# A nanobody interface on a Sel1 repeat family protein from *Reyranella soli*, position by position

Target, a Sel1 repeat family protein from *Reyranella soli*: MGADRGDPACQSMLGLLYFRGQGVPQDYVLAHKWLNLAASAAEPDAVGWRDQIASMMTSQQIAEAQRLARDWKPK

Starting binder, a nanobody, numbered sequentially along the chain shown: QVQLVESGGGLVQPGGSLRLSCAASGFTFSEYVMNWYRQVPGQGLEWVTSIYPGGSTFYADSVKGRFTVSRDNPKSTVSLQMNSLKPEDTGVYYCMAWRLLPLSPDHWGQGTQVTVSS

Predicted starting complex, target first:
Amino acid sequence: MGADRGDPACQSMLGLLYFRGQGVPQDYVLAHKWLNLAASAAEPDAVGWRDQIASMMTSQQIAEAQRLARDWKPK
Amino acid sequence: QVQLVESGGGLVQPGGSLRLSCAASGFTFSEYVMNWYRQVPGQGLEWVTSIYPGGSTFYADSVKGRFTVSRDNPKSTVSLQMNSLKPEDTGVYYCMAWRLLPLSPDHWGQGTQVTVSS
Repeated sequence: MGADRGDPACQSMLGLLYFRGQGVPQDYVLAHKWLNLAASAAEPDAVGWRDQIASMMTSQQIAEAQRLARDWKPK
Repeated sequence: QVQLVESGGGLVQPGGSLRLSCAASGFTFSEYVMNWYRQVPGQGLEWVTSIYPGGSTFYADSVKGRFTVSRDNPKSTVSLQMNSLKPEDTGVYYCMAWRLLPLSPDHWGQGTQVTVSS
């Protein structure tokens, strides 16, 4: 998947796969990270998806997801 | 009333093929992520594949290259072509639909039995 190369559509789809635990262990922190990256690239719906998932997370989880997104660099 | 009805299951020999269908009603089909799950004897419920509204598809590693998911939005159906079937593919196959915005409950069908056996 092109998420590690900065493809915003791939980033949003990876976020949803983590949200559902489909092909990867379910992980709301990683779901938020990838949706946040897609949202910063103006991928459609990514802001709303990120915020819906954030409503299911603790403030500590959101802070970690934000740190992971901030520190992320394309490969 | 949301309904998902699977069909196409049956008994097949190893190496054979089956095509499952899931007929949907009671929601705007084109907005939903359509999924196949299976219940394998002695194991929990296992995700098999998903097809998103835009047409993107994703597969569990165990079925990649053998299974193909497709959707027909005008007919409100999702299909699963299963080729090169193995005994470990035996199980009850469930169709499932969900949407994130607005978030829906998960909607499940009643399942169709697939048996791969000599």

Both the structures and the changes in binding described here are computed by a structure prediction model; nothing is measured in the lab.

## CDR3 and its neighbor in CDR2

Round 1 makes the mutation W98V in CDR3 of the starting design, which serves as the first template. The W98V variant of the binder is predicted to lose a great deal of affinity, so the template stays as it is. In the template, the binder's W98 lies against F19 and R20 on the target's helices. With valine there, the model no longer settles on a reliable placement, so no new contacts can be read. A likely reason is the loss of a large aromatic surface: valine is much smaller and offers F19 and R20 far less to rest against.

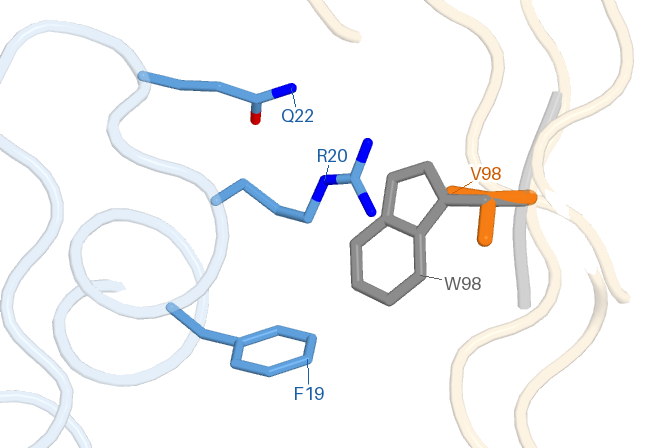
Close-up of W98V laid onto the earlier design's pose, with the old side chain gray, the new one orange, and target residues F19, R20 and Q22 blue. Only one of the repeated predictions is pictured each time, with dashes for its possible hydrogen bonds; some don't hold up in repeat predictions, and the text doesn't count them.

Round 2 makes the mutation L103F, further along CDR3. Tagged L103F, the binder is now predicted to bind the target about as readily as before, and the template is kept. The binder's L103 touches the target's M56. Phenylalanine keeps that contact and also reaches Q52. The extra contact brings no predicted benefit, perhaps because the added aromatic surface partly meets a polar side chain.

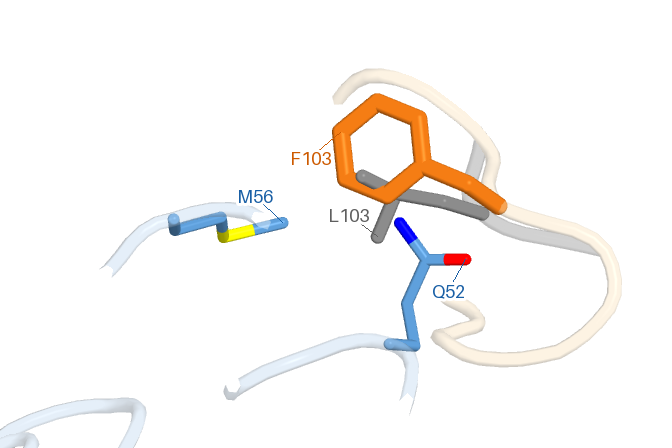
Close-up of L103F with target residues Q52 and M56.

Round 3 combines Y52F in CDR2 with D106N in CDR3. Predicted binding affinity following Y52F and D106N turns out far lower, and the pair is not carried forward. In the template, the binder's Y52 rests on M13 and L16 of the target, while D106 forms a salt bridge with R20. The model gives no trustworthy position for either replacement. Asparagine is uncharged and cannot form the salt bridge with R20, which may account for part of the loss. Because both mutations arrive together, the round cannot say how much belongs to Y52F.

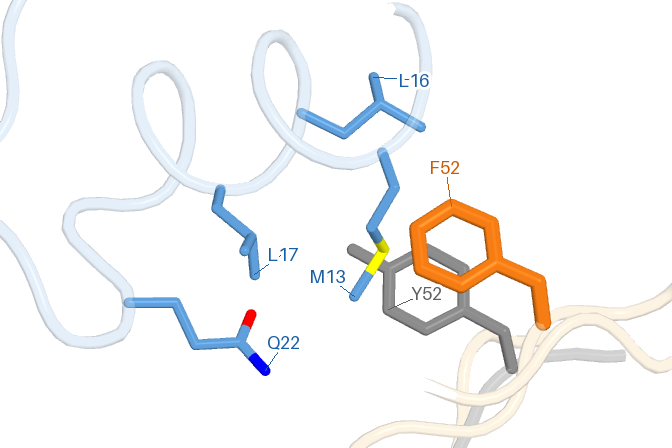
Close-up of Y52F with target residues M13, L16, L17 and Q22.

## CDR2 and CDR3 over M13, F19 and W49

Round 4 pairs F58P in CDR2 with L100M in CDR3. The F58P and L100M variant of the binder is predicted to gain affinity, and it becomes the new template. The binder's F58 touches M1, M13 and L17 of the target; P58 gives up M1 but holds the other two. At position 100, leucine meets F19, W49 and Q52, and methionine keeps all three while adding I53. The framework residue W47 also picks up a contact with L17. Methionine's longer nonpolar side chain plausibly suits the largely nonpolar surface around F19, W49 and I53. Still, the two mutations are not separated, so neither can be given the credit.

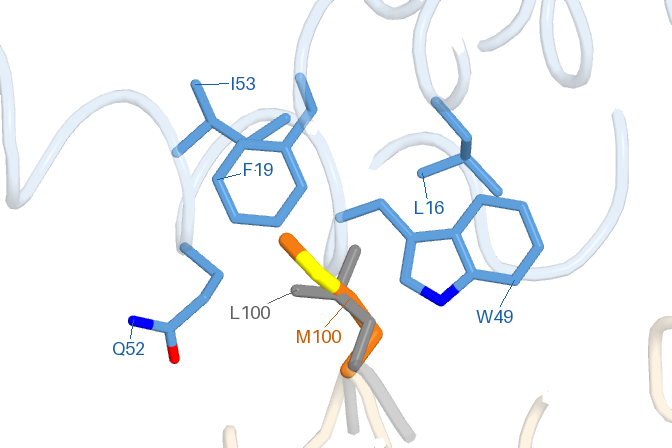
Close-up of L100M with target residues L16, F19, W49, Q52 and I53.

Round 5 tries Y52W in CDR2 together with L101K in CDR3. Tagged Y52W and L101K, the binder is now predicted to bind the target less readily, and the template stands. The binder's W52 keeps its contact with M13 and exchanges L16 for L17. The change at position 101 is more marked: L101 lies against G48, W49 and Q52, whereas K101 makes only marginal contact with L16 and W49. A charged lysine is probably a poor partner for the nonpolar face of W49. The contribution of Y52W remains unresolved.

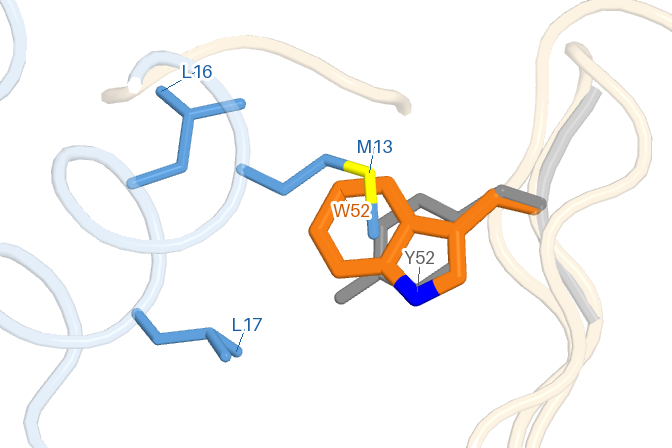
Close-up of Y52W, the old binder laid onto the new pose, with target residues M13, L16 and L17.

Round 6 joins Y52V in CDR2 to M100Y in CDR3. Predicted binding affinity following Y52V and M100Y turns out far lower, so both are dropped. The template's Y52 covers M13 and L16, and its M100 covers F19, W49, Q52 and I53. Neither contact set can be followed into the variant, whose modelled placement is unreliable. Valine is smaller than tyrosine, and tyrosine is bulkier and more polar than methionine, so either swap could disturb the fit. The round does not show which one matters more.

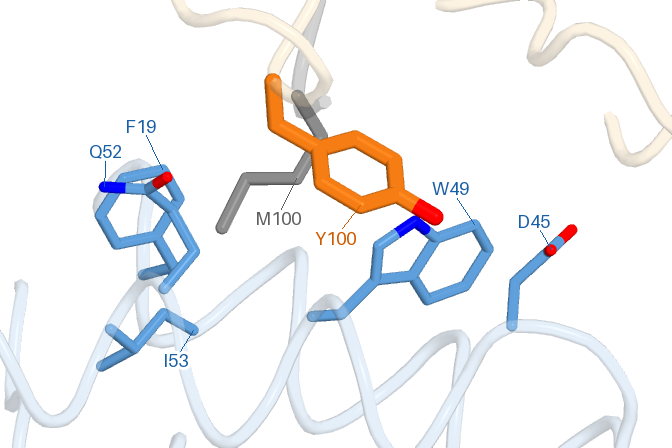
Close-up of M100Y laid onto the earlier design's pose, with target residues F19, D45, W49, Q52 and I53.

Round 7 applies two CDR3 mutations, M96E and M100V. The M96E and M100V variant of the binder is predicted to lose a great deal of affinity, and the template is unchanged. M96 has only a faint contact with the target's R20, and glutamate turns this into a salt bridge. Meanwhile V100 retains W49 but loses F19, Q52 and I53, and the binder's Y52 lets go of M13. The shorter valine probably covers too little of the surface that methionine reaches. Whatever the new salt bridge offers, it does not make up for the combined change, though the separate effect of M96E is unknown.

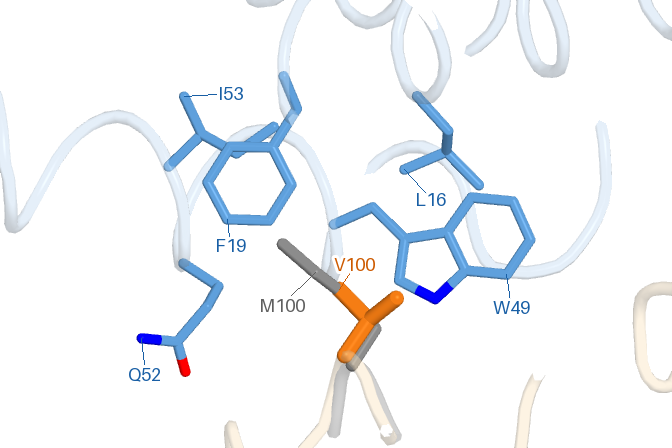
Close-up of M100V with target residues L16, F19, W49, Q52 and I53.

## The middle of CDR3 and the end of CDR2

Round 8 returns to position 98 with W98F. Tagged W98F, the binder is now predicted to bind the target more readily, and this variant becomes the template. F98 keeps R20 and trades F19 for L16, while the whole binder settles differently on the target. V33 in CDR1 now touches W49, and W47 moves from L17 and Q22 to M1 and M13. The hydrogen bond between the binder's N35 and the target's Q22 is lost. Phenylalanine is smaller than tryptophan but still aromatic and nonpolar, which may let it sit against L16 in this new arrangement.

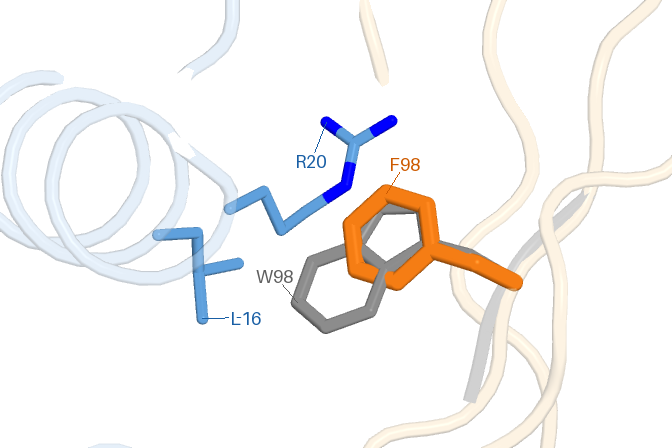
Close-up of W98F, the old binder laid onto the new pose, with target residues L16 and R20.

Round 9 makes the single mutation M100L. Predicted binding affinity following M100L turns out far lower, and methionine is retained. In the current template, the binder's M100 lies against L16, F19, W49 and I53, and its backbone forms a hydrogen bond to Q52. Leucine still meets L16, F19 and W49, but the contact with I53 and the backbone hydrogen bond both disappear. Leucine is nonpolar too, so polarity is not the issue; its shorter reach may explain the missing contact with I53.

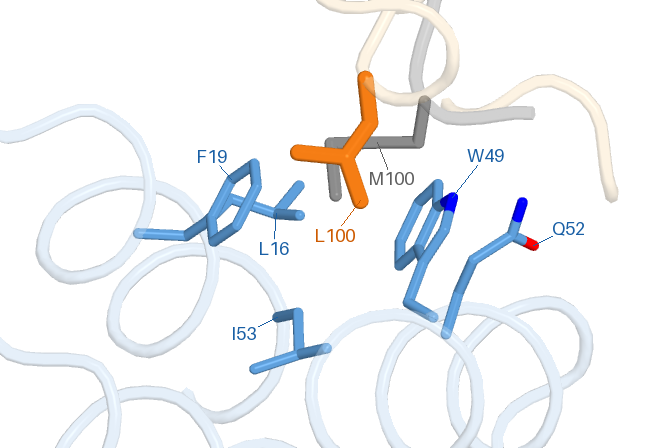
Close-up of M100L with target residues L16, F19, W49, Q52 and I53.

Round 10 makes the mutation P58Y in CDR2. The P58Y variant of the binder is predicted to lose a great deal of affinity, so P58 stays. The template's P58 sits against A9 and C10, two small residues of the target. Y58 lands on M13 and L17 instead, and the binder shifts as a whole. N35 regains its hydrogen bond to Q22, and W47 moves onto Q22 and G23, leaving M1 and M13. The contact between V33 and W49 is lost. Tyrosine is probably too large to take proline's place beside A9 and C10.

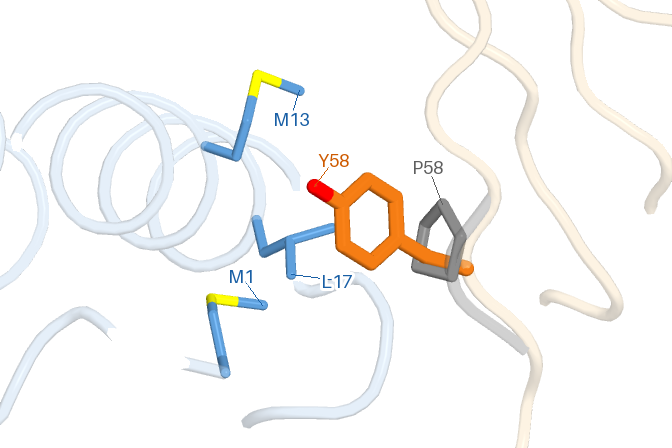
Close-up of P58Y, the old binder laid onto the new pose, with target residues M1, M13 and L17.

Round 11 combines M100L with L101I in CDR3. Tagged M100L and L101I, the binder is now predicted to bind the target less readily, and the template is kept. L100 holds on to L16, F19, W49 and I53, but the backbone hydrogen bond to Q52 is again absent. I101 touches the same residues as L101 did: G48, W49 and Q52. The drop is smaller than for M100L alone, yet the contacts do not make clear why, and L101I has not been tried by itself.

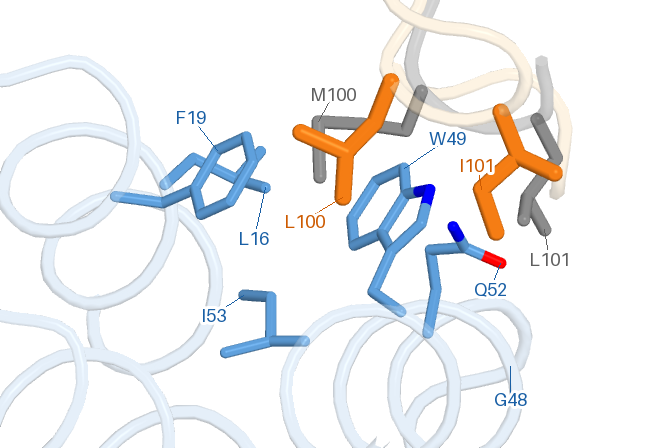
Close-up of M100L and L101I with target residues L16, F19, G48, W49, Q52 and I53.

Round 12 makes the mutation P58A. Predicted binding affinity following P58A turns out far lower, and the proline remains. A58 still touches A9 and C10, just as P58 does. The only listed loss is elsewhere, where the binder's M100 no longer reaches I53. Alanine is smaller than proline and fills less space, but the contacts alone do not explain so large a predicted drop.

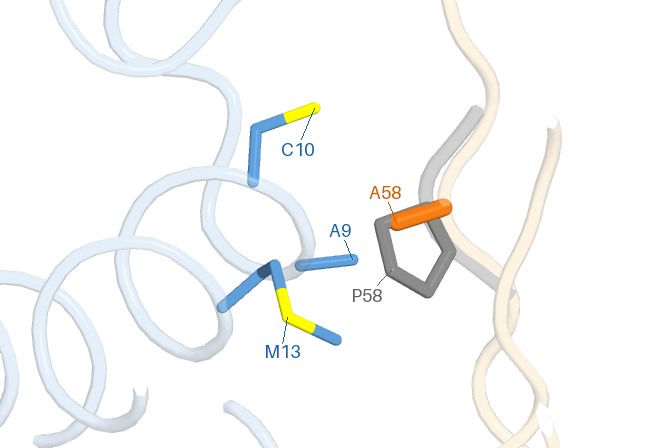
Close-up of P58A with target residues A9, C10 and M13.

## CDR2 position 54 and nearby CDR3

Round 13 makes the mutation G54L in CDR2. The G54L variant of the binder is predicted to keep about the same affinity, and the template does not change. G54 has no side chain to offer, but its backbone forms a hydrogen bond to D45 in a loop of the target. L54 preserves that bond and adds side-chain contact with P44 and D45. At the same time, the binder's L101 loses G48. The nonpolar leucine may gain little from lying beside a charged aspartate.

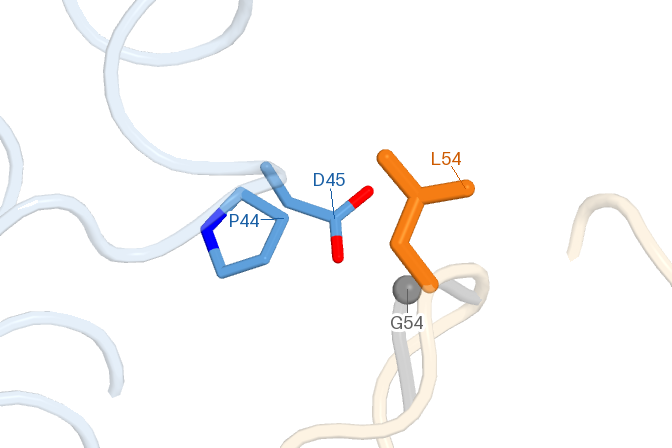
Close-up of G54L with target residues P44 and D45.

Round 14 pairs G54I with L103M in CDR3. Tagged G54I and L103M, the binder is now predicted to bind the target much less readily, so neither mutation is carried forward. I54 has only slight contact with D45 and loses the backbone hydrogen bond. M103 keeps the template's contact with F19 and adds Q52 and M56. The binder also shifts: V33 leaves W49, W47 trades M1 and M13 for L17 and Q22, and N35 bonds to Q22 once more. Isoleucine's bulk may interfere with the close approach to D45, but the pairing leaves the cause open.

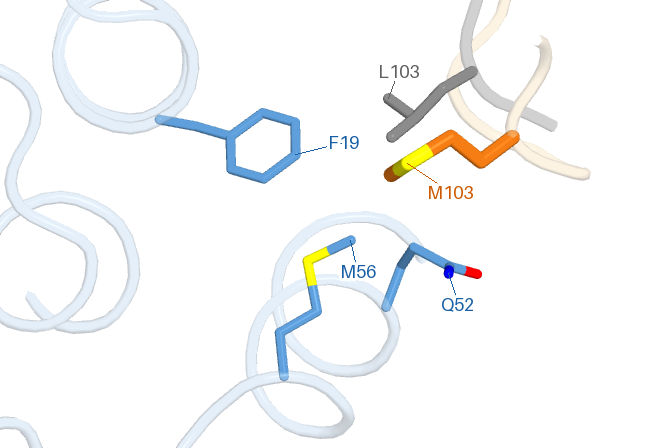
Close-up of L103M with target residues F19, Q52 and M56.

Round 15 makes the mutation G54Y. Predicted binding affinity following G54Y turns out lower, and glycine is kept. Y54 retains the backbone hydrogen bond to D45 and lies against P44 and D45. Elsewhere, P58 gains M13, and the side chain of the binder's D61 forms a hydrogen bond to the backbone of M1. On paper the interface only gains contacts, so the listed changes do not explain the predicted loss.

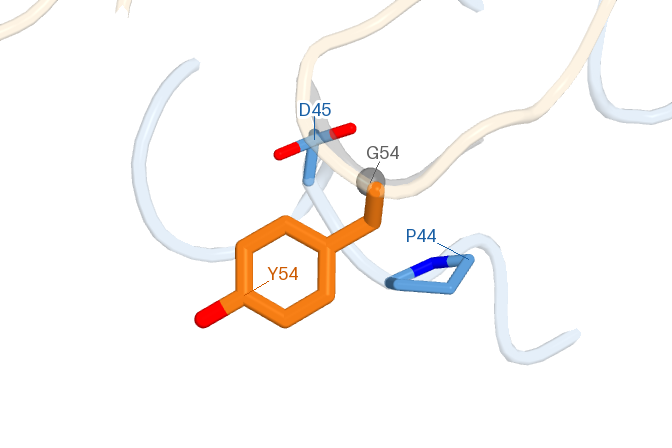
Close-up of G54Y with target residues P44 and D45.

Round 16 makes the mutation L101R in CDR3. The L101R variant of the binder is predicted to lose a great deal of affinity, and L101 is retained. In the template, L101 rests on G48, W49 and Q52. For arginine, the model offers no dependable placement. A large, positively charged side chain is likely a poor substitute for leucine against the nonpolar surface of W49.

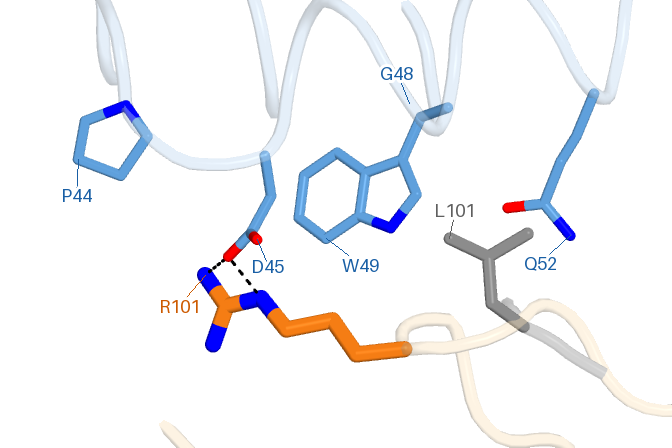
Close-up of L101R with target residues P44, D45, G48, W49 and Q52.

## Positions 52, 98 and 54

Round 17 makes the mutation Y52F in CDR2, this time on its own. Tagged Y52F, the binder is now predicted to bind the target more readily, and it becomes the template. Y52 lies against A9, S12, M13 and W49, and its side chain forms hydrogen bonds to the backbone of A9 and M13. F52 gives up those bonds and the contact with A9, keeps S12, M13 and W49, and adds L16. P58 also gains M13. The less polar ring may be better suited to the nonpolar side chains of M13, L16 and W49, enough to outweigh the lost hydrogen bonds.

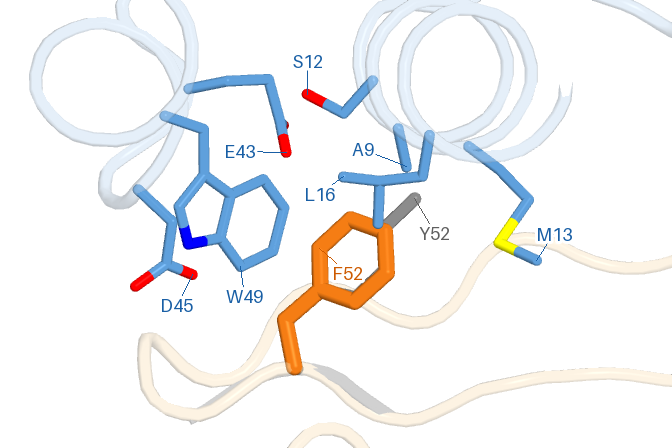
Close-up of Y52F with target residues A9, S12, M13, L16, E43, D45 and W49.

Round 18 makes the mutation F98W, restoring the starting residue. Predicted binding affinity following F98W turns out lower, and F98 remains in the template. W98 keeps L16 and R20 and adds F19, but the binder shifts around it. V33 loses W49, Y37 no longer lies against Q22, and W47 leaves M1 for Q22 and G23. N35 regains its hydrogen bond to Q22. Tryptophan's greater size may be what the template's arrangement fails to accommodate.

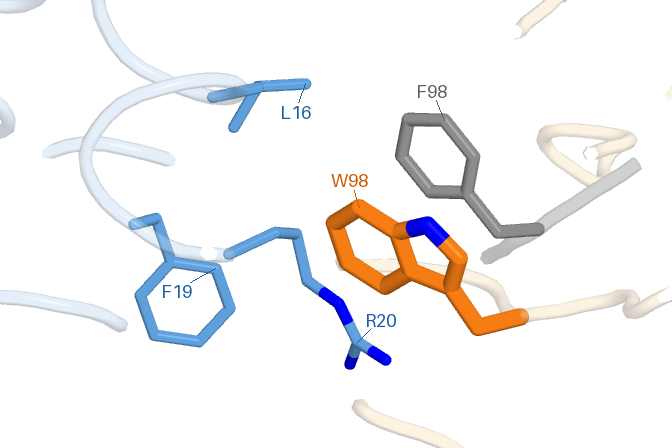
Close-up of F98W with target residues L16, F19 and R20.

Round 19 makes the mutation G54S. The G54S variant of the binder is predicted to keep about the same affinity, and glycine stays in place. S54 preserves the backbone hydrogen bond to D45, adds a side-chain hydrogen bond to the same residue, and touches P44. Meanwhile the neighboring P53 loses its contact with D45. The small polar side chain suits D45, but its gain may simply be offset by that loss.

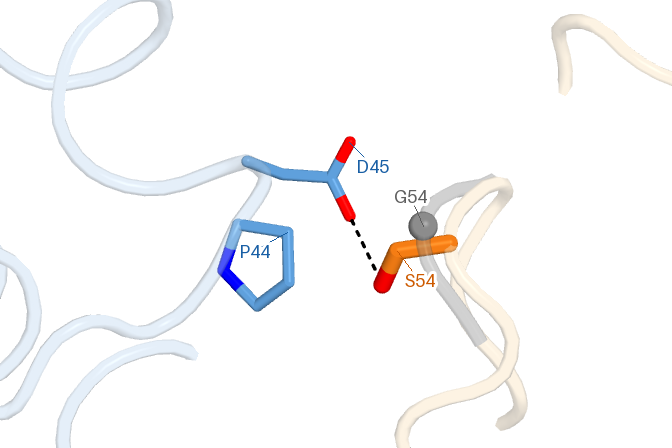
Close-up of G54S with target residues P44 and D45.

## The complete interface

The best design overall is the template from round 17, which carries F58P, L100M, W98F and Y52F. Its predicted affinity is far higher than that of the starting binder, and its modelled interface is confident. Whether it binds in reality is unknown.

Final binder: QVQLVESGGGLVQPGGSLRLSCAASGFTFSEYVMNWYRQVPGQGLEWVTSIFPGGSTPYADSVKGRFTVSRDNPKSTVSLQMNSLKPEDTGVYYCMAFRMLPLSPDHWGQGTQVTVSS

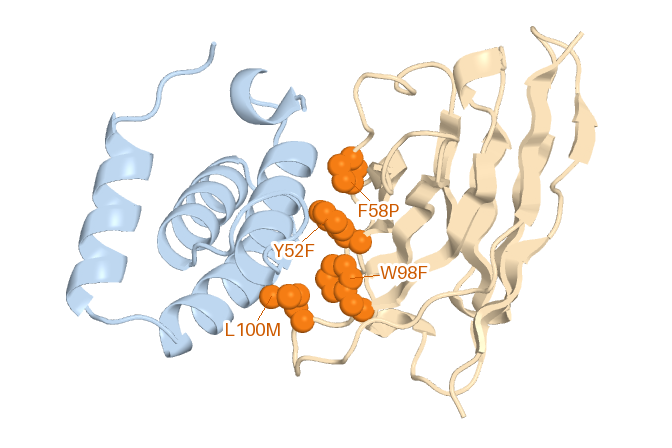
The whole final complex, with the target pale blue, the binder pale orange, and the side chains that differ from the start shown as orange spheres.

## What this target wants from a binder

The predictions favor a nonpolar core built from CDR2 and CDR3, set against the target's helices. At position 98, they favor phenylalanine beside L16 and R20. Tryptophan is predicted to be weaker in both direct comparisons, and valine fares badly in the starting design.

Position 100 favors methionine, which spans L16, F19, W49 and I53. Leucine alone brings a large predicted loss; valine and tyrosine also do poorly, though only in pairs. Position 101 favors leucine against G48, W49 and Q52. Arginine is strongly disfavored, and lysine points the same way with less certainty because it came with another mutation. Isoleucine keeps the contacts but has not been isolated.

In CDR2, position 52 favors phenylalanine over tyrosine in the later pose, against S12, M13, L16 and W49. Tryptophan and valine were tried only in pairs, so their own effects are unsettled. Position 58 favors proline near A9, C10 and M13, since both the larger tyrosine and the smaller alanine are predicted to be much weaker. Position 54 needs little more than its backbone hydrogen bond to D45: serine and leucine change little, tyrosine is predicted to hurt, and isoleucine is unresolved.

At position 103, leucine serves well against F19; phenylalanine made little difference in the starting pose, and methionine was not isolated. Around this core, the modelled interface pairs charges: the binder's D106 with R20, D61 with R5, and K64 with D7. Keeping them is sensible, but only D106 was tested, and only alongside another mutation.

The main things to avoid are positive charge at position 101, undersized side chains at 98, and replacements for P58. Added contacts are also no guarantee of stronger predicted binding, as G54Y shows.